Mutating a minibinder against a Coriobacteriia DNA repair methyltransferase

Target, methylated-DNA--[protein]-cysteine S-methyltransferase from Coriobacteriia: MPAKPNYYIYFTPFGPISIGARGRFITAVELGKAQLEGTFAPSEATNRCATQILQYLGEKRKGFDMPLAPAGTAFQKKVWAAVEKIPYGQTRTASQVAAAAGAPDSARSVGTALRACPIAVLVPAHRVVRANGYTRGEDKRARLGAACLALEQRVVRQAKL

Starting binder, 63 residues: NNEELEKELDKFLEKRIELMKDAFKPIVSHGGFSEEEKKEPEKELKEGVKELKAQVKSLLKNQ

The binder lays two helices against the target. On helix 1, L19, M20, A23, F24 and I27 cover a mostly nonpolar patch formed by target F11, P13, F14, T51, L54 and L57. To either side, binder R16 hydrogen bonds to target N47 and T51, and binder H30 to target E59. Helix 2 brings E44, E51 and Q55 to the target strand and loop running from Y8 to G15. None of these binders has been made or assayed, so every structure and binding effect is a prediction.

Each mutant is compared with the parent, the best design at that point. All mutations are in the binder.

Bottom line on D22->E: predicted binding is essentially unaffected. On helix 1, D22 only grazes target G58. Glutamate keeps the charge and reaches one carbon farther, brushing target K60 as well, but both contacts are marginal. The parent keeps D22.

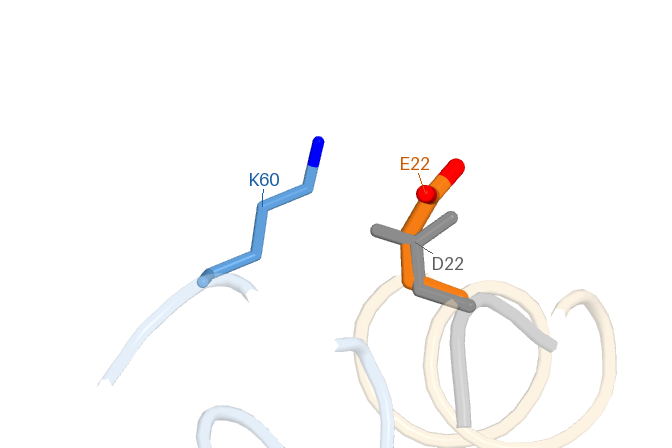
D22->E beside target K60, with the old side chain in gray, the new one in orange and the target in blue. The close-ups each come from a single predicted structure, whose polar contacts are dashed; the discussion ignores those that don't recur across predictions.

Were the binder to take on R16->E, A23->Y and E51->F, the predicted result would be a large loss of binding. The mutant has no reliable placement on the target, so only the old contacts offer clues. Binder R16 gives up its hydrogen bond donors, E51 loses the charge that pairs with target K33, and a large ring replaces the methyl group nestled against target P13, L54 and L57. Any of these could be responsible, and none is kept.

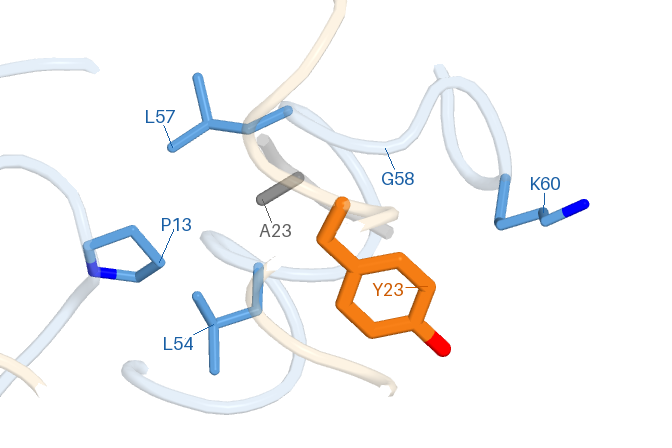
A23->Y among target P13, L54, L57, G58 and K60.

There is reason to expect that E44->N makes binding stronger. On helix 2, E44 rests against target P13 and G15. Asparagine keeps both contacts and adds a hydrogen bond to the P13 backbone. Its amide can donate to a backbone carbonyl, which a charged carboxylate cannot, and this probably explains the gain. The mutant becomes the parent.

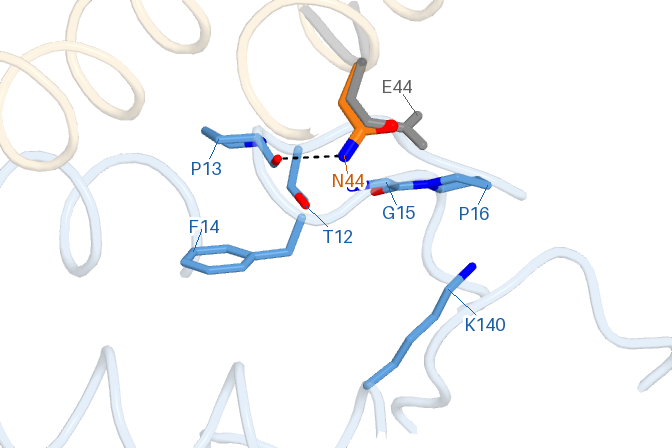
E44->N at the target loop from T12 to P16.

The modeled complex suggests that R16->Y, I27->Y and L59->G together loosen binding relative to the parent. Binder Y16 trades arginine's hydrogen bonds for packing on target Y10, A50 and L54. Binder Y27 stays on target P13 and F14, while G59 loses a faint contact with target Y8. Elsewhere, binder H30 stops packing on target R154, though some new contacts form. Glycine may also destabilize helix 2, but the three effects cannot be separated. The parent stands.

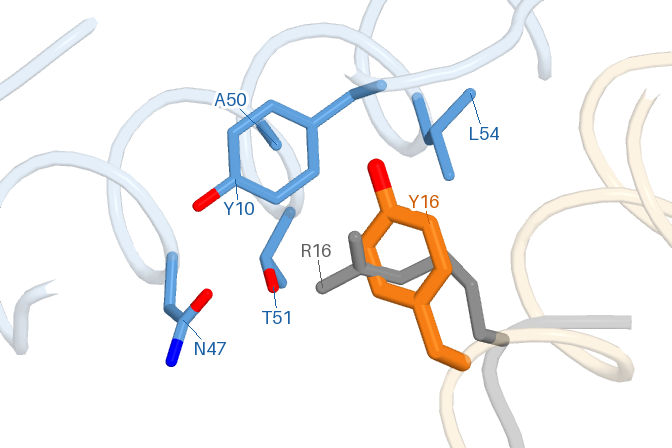
R16->Y with target Y10, N47, A50, T51 and L54.

For L59->Q, the bottom line is poorer predicted binding. Near the end of helix 2, L59 just reaches target Y8, and glutamine makes similarly light contact with target Y8 and P42. So small a difference does not explain the loss. L59 stays.

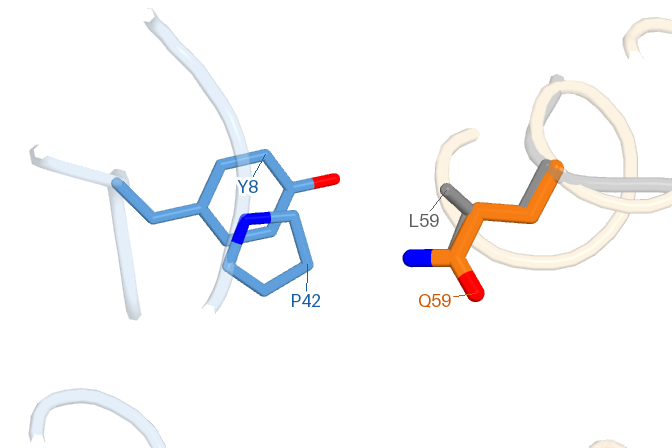
L59->Q near target Y8 and P42.

With F33->Y, E40->K and Q55->R, the binder would be expected to bind far more weakly. Binder residue 33, in the loop between the helices, skims target A147 either way. Binder E40 hardly meets target P13, but K40 puts a positive charge near target R143, where repulsion is plausible. Binder R55 retains the packing on target Y8 and the hydrogen bond to the I9 backbone, but leaves target F11, as does binder M20. The blame may be shared, and all three are dropped.

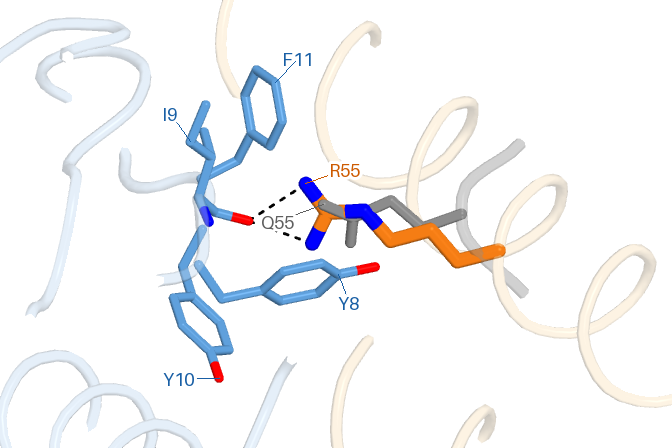
Q55->R along target Y8, I9, Y10 and F11.

There are grounds to expect much weaker binding from G48->M. Binder G48 lies on helix 2, just within reach of target F11. Methionine packs on that ring, while binder H30 gains a hydrogen bond to target R154 and binder R16 loses its bond to the target N47 backbone. These distant changes suggest that a side chain here pushes the binder out of its seat. G48 is retained.

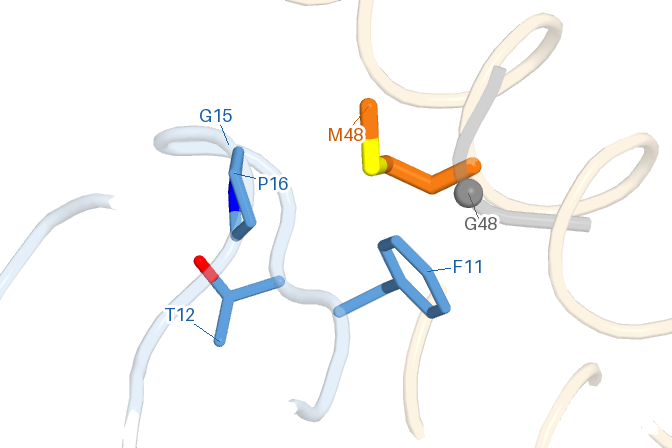
G48->M with target F11, T12, G15 and P16.

In the modeled complex, L52->Q greatly loosens binding compared with the parent. Leucine and glutamine both make only glancing contact with target F11, and binder R16 again loses its bond to target N47. The local contacts do not account for a drop this large. The mutation is not kept.

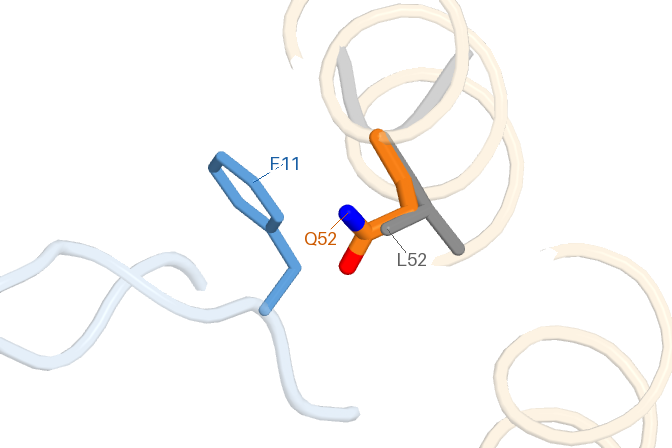
L52->Q next to target F11.

Bottom line on K11->A, R16->M and P26->A: improved predicted binding. Binder position 11 has no stable target contact in either form, and A26 sits on target G58 and E59 as proline does. Binder M16 exchanges the hydrogen bonds to target N47 and T51 for nonpolar packing on A50 and L54. Binder F12 and D22 also settle against target N47 and K60, respectively, while binder A23 leaves target L54.

Methionine may suit this nonpolar surface, and removing a proline may make helix 1 more regular, but neither effect is isolated. The arginine's hydrogen bonds are evidently dispensable in this combination. All three mutations join N44 in the parent.

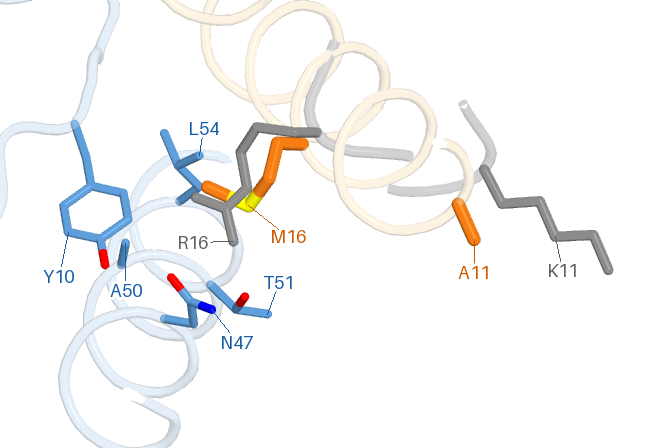
R16->M and K11->A, with target Y10, N47, A50, T51 and L54.

Were the parent to acquire A23->K, Q55->M and L59->I, predicted binding would fall sharply. No trustworthy bound arrangement emerges. In the parent, A23 fits against target P13 and L57, a spot that seems poorly suited to a long, charged side chain. Methionine also cannot reproduce the side-chain hydrogen bonding of binder Q55, which engages the target I9 backbone, and isoleucine reshapes the residue that now rests on target P42. The cause is unresolved, and the parent is unchanged.

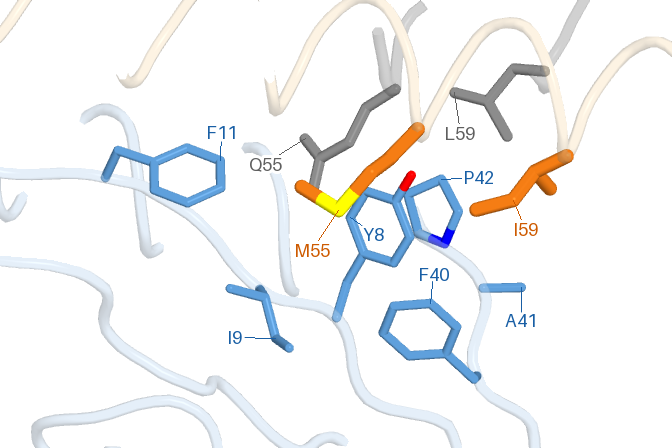
Q55->M and L59->I, overlaid on the parent's pose near target Y8, I9, F11 and P42.

There is reason to expect that G48->W makes binding far weaker. Tryptophan packs on target F11, which glycine scarcely reaches, but binder Q55 loses that ring and binder M20 and F33 pick up contacts along the target T12 to F14 loop. As with methionine, added packing comes with a worse result, suggesting that helix 2 needs room to approach closely. Glycine stays.

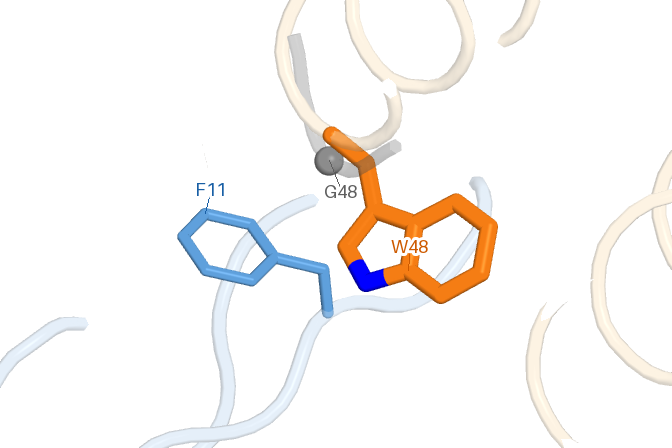
G48->W beside target F11.

The model suggests that P41->Y, E51->F and L52->V substantially loosen binding versus the parent. Binder Y41 spreads over target P13 and F14, where proline only skirts P13. Binder F51 lies on target I9 and F11 but forfeits the salt bridge to target K33, and V52 loses leucine's light hold on F11. Binder Q55 also gives up target I9 and F11. The new aromatic packing may not repay the lost polar pairings. None of the three is carried forward.

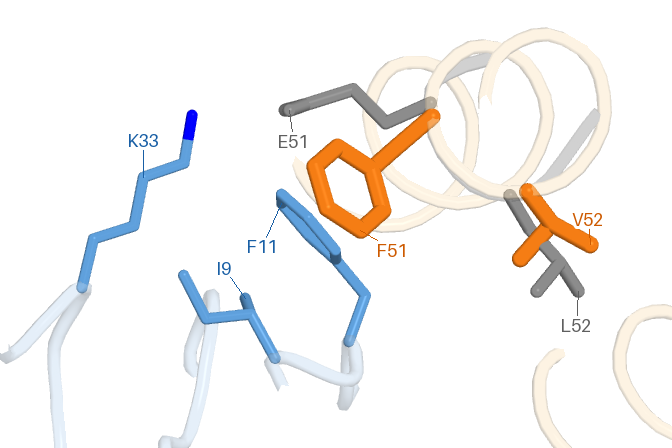
E51->F and L52->V with target I9, F11 and K33.

The upshot of I27->F is poorer computed binding. On helix 1, I27 contacts both target P13 and F14, whereas phenylalanine holds only F14. Binder E40 gains a salt bridge to target R143, and binder D22 stops packing on target K60. The flat ring probably fits here less well than a compact, branched side chain. I27 remains.

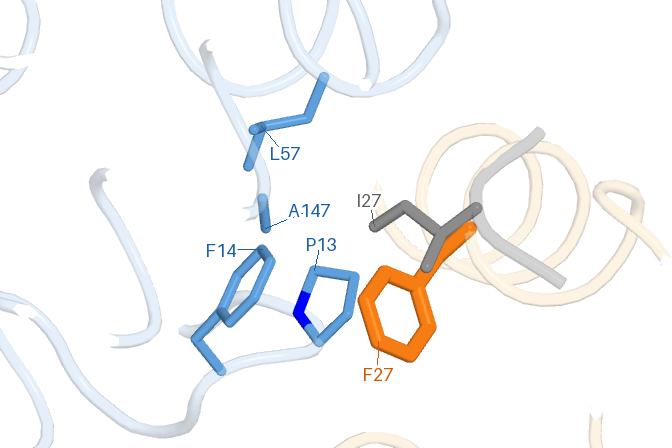
I27->F among target P13, F14, L57 and A147.

If the binder took on D22->N, L52->F and Q55->F, the expected result would be a major loss of binding. Neutral N22 cannot keep the salt bridge that D22 now makes with target K60. Binder F52 shifts from the edge of target F11 onto Y8. Binder F55 covers target Y8 and P42 but lacks the hydrogen bond to I9, and binder L59 loses P42. Lost polar contacts and crowding by two new rings are both plausible causes. The set is discarded.

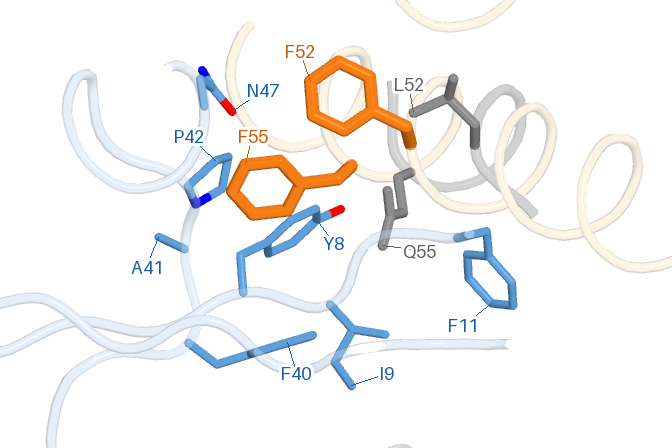
Q55->F and L52->F near target Y8, I9, F11 and P42.

M20->L can be expected to make binding neither appreciably stronger nor weaker. Binder M20 bridges target F11 and L54 from helix 1. Leucine keeps F11 and exchanges L54 for target T12 and P13, apparently an even trade between nonpolar side chains of similar size. The parent keeps M20.

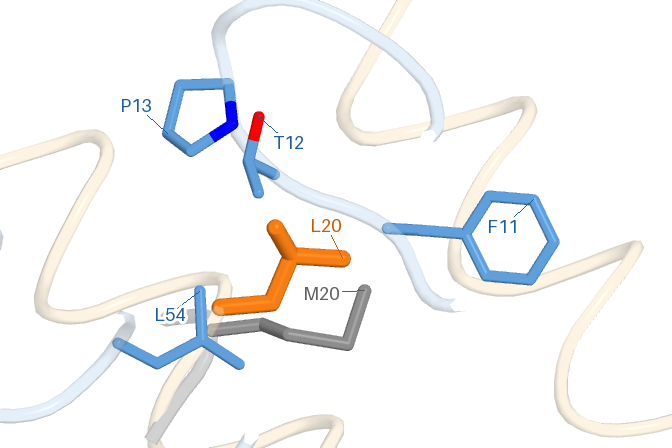
M20->L with target F11, T12, P13 and L54.

Modeling suggests that L19->K severely loosens binding relative to the parent. Binder L19 lies against T51, L54 and Q55 on a target helix, and with lysine there the binder cannot be placed with confidence. The likely cost is putting a charge where leucine packs away from water. L19 is retained.

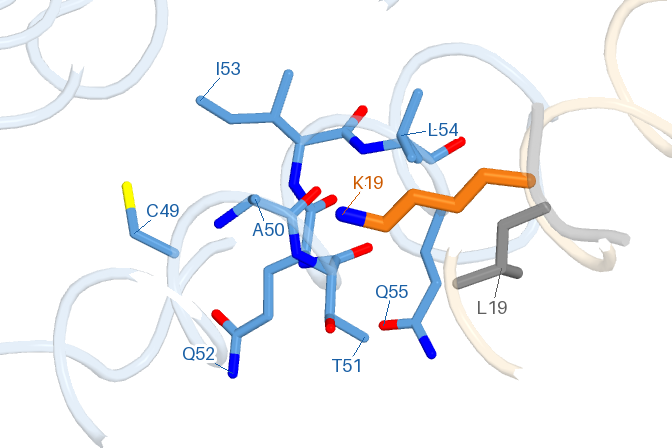
L19->K, overlaid on the parent's pose beside target T51, L54 and Q55.

Bottom line on F33->L, P41->A and L52->T: improved binding in the model. Binder L33 lightly meets target A147, where the parent's F33 has no consistent contact. Binder A41 packs on target P13, which proline only grazes, and T52 stays at the fringe of target F11. Binder I27 gains target L151 and binder E37 forms a salt bridge with target R143, while binder D22 and Q55 stop packing on target K60 and F11, respectively. Replacing proline may let the start of helix 2 settle closer, though no single mutation can be credited. All three are kept.

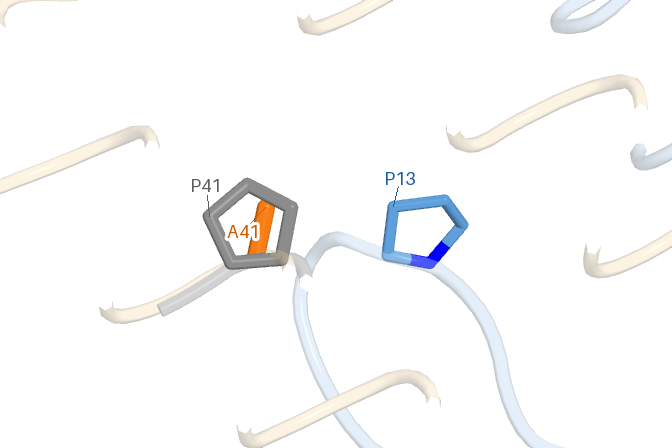
P41->A beside target P13.

This mutant is the best design overall and is predicted to bind far better than the starting binder, with a confidently modeled interface. It carries K11->A, R16->M, P26->A, F33->L, P41->A, E44->N and L52->T.

Final binder: NNEELEKELDAFLEKMIELMKDAFKAIVSHGGLSEEEKKEAEKNLKEGVKETKAQVKSLLKNQ

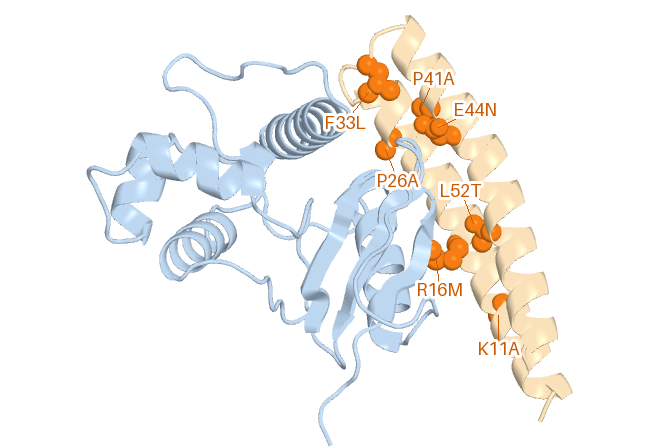
The final complex, with the target in pale blue, the binder in pale orange and side chains that differ from the start as orange spheres.

Against this target, the predictions favor a nonpolar face on helix 1, with M16, L19, M20, A23 and I27 covering the patch around target F11, P13, F14, L54 and L57. Binder position 20 accepts methionine or leucine, while leucine is preferred to lysine at 19 and isoleucine to phenylalanine at 27. Small residues are favored where the chains come close: glycine at binder 48 and, on evidence from combined mutations only, alanine at 23, 26 and 41.

Around that core, the models favor well-matched polar groups. The clearest case is binder N44, bonded to the target P13 backbone. The best design also pairs binder H30 with target E59 and R154, binder E37 with target R136 and R143, binder E51 with target K33, and binder Q55 with the target I9 backbone.

Single mutants argue against bulk at binder 48 and glutamine at 52 or 59, although threonine at 52 shows that polarity there can be tolerated. Less certainly, combined mutants argue against large residues at 23, nonpolar replacements at 51 and 55, and a positive charge near target R143.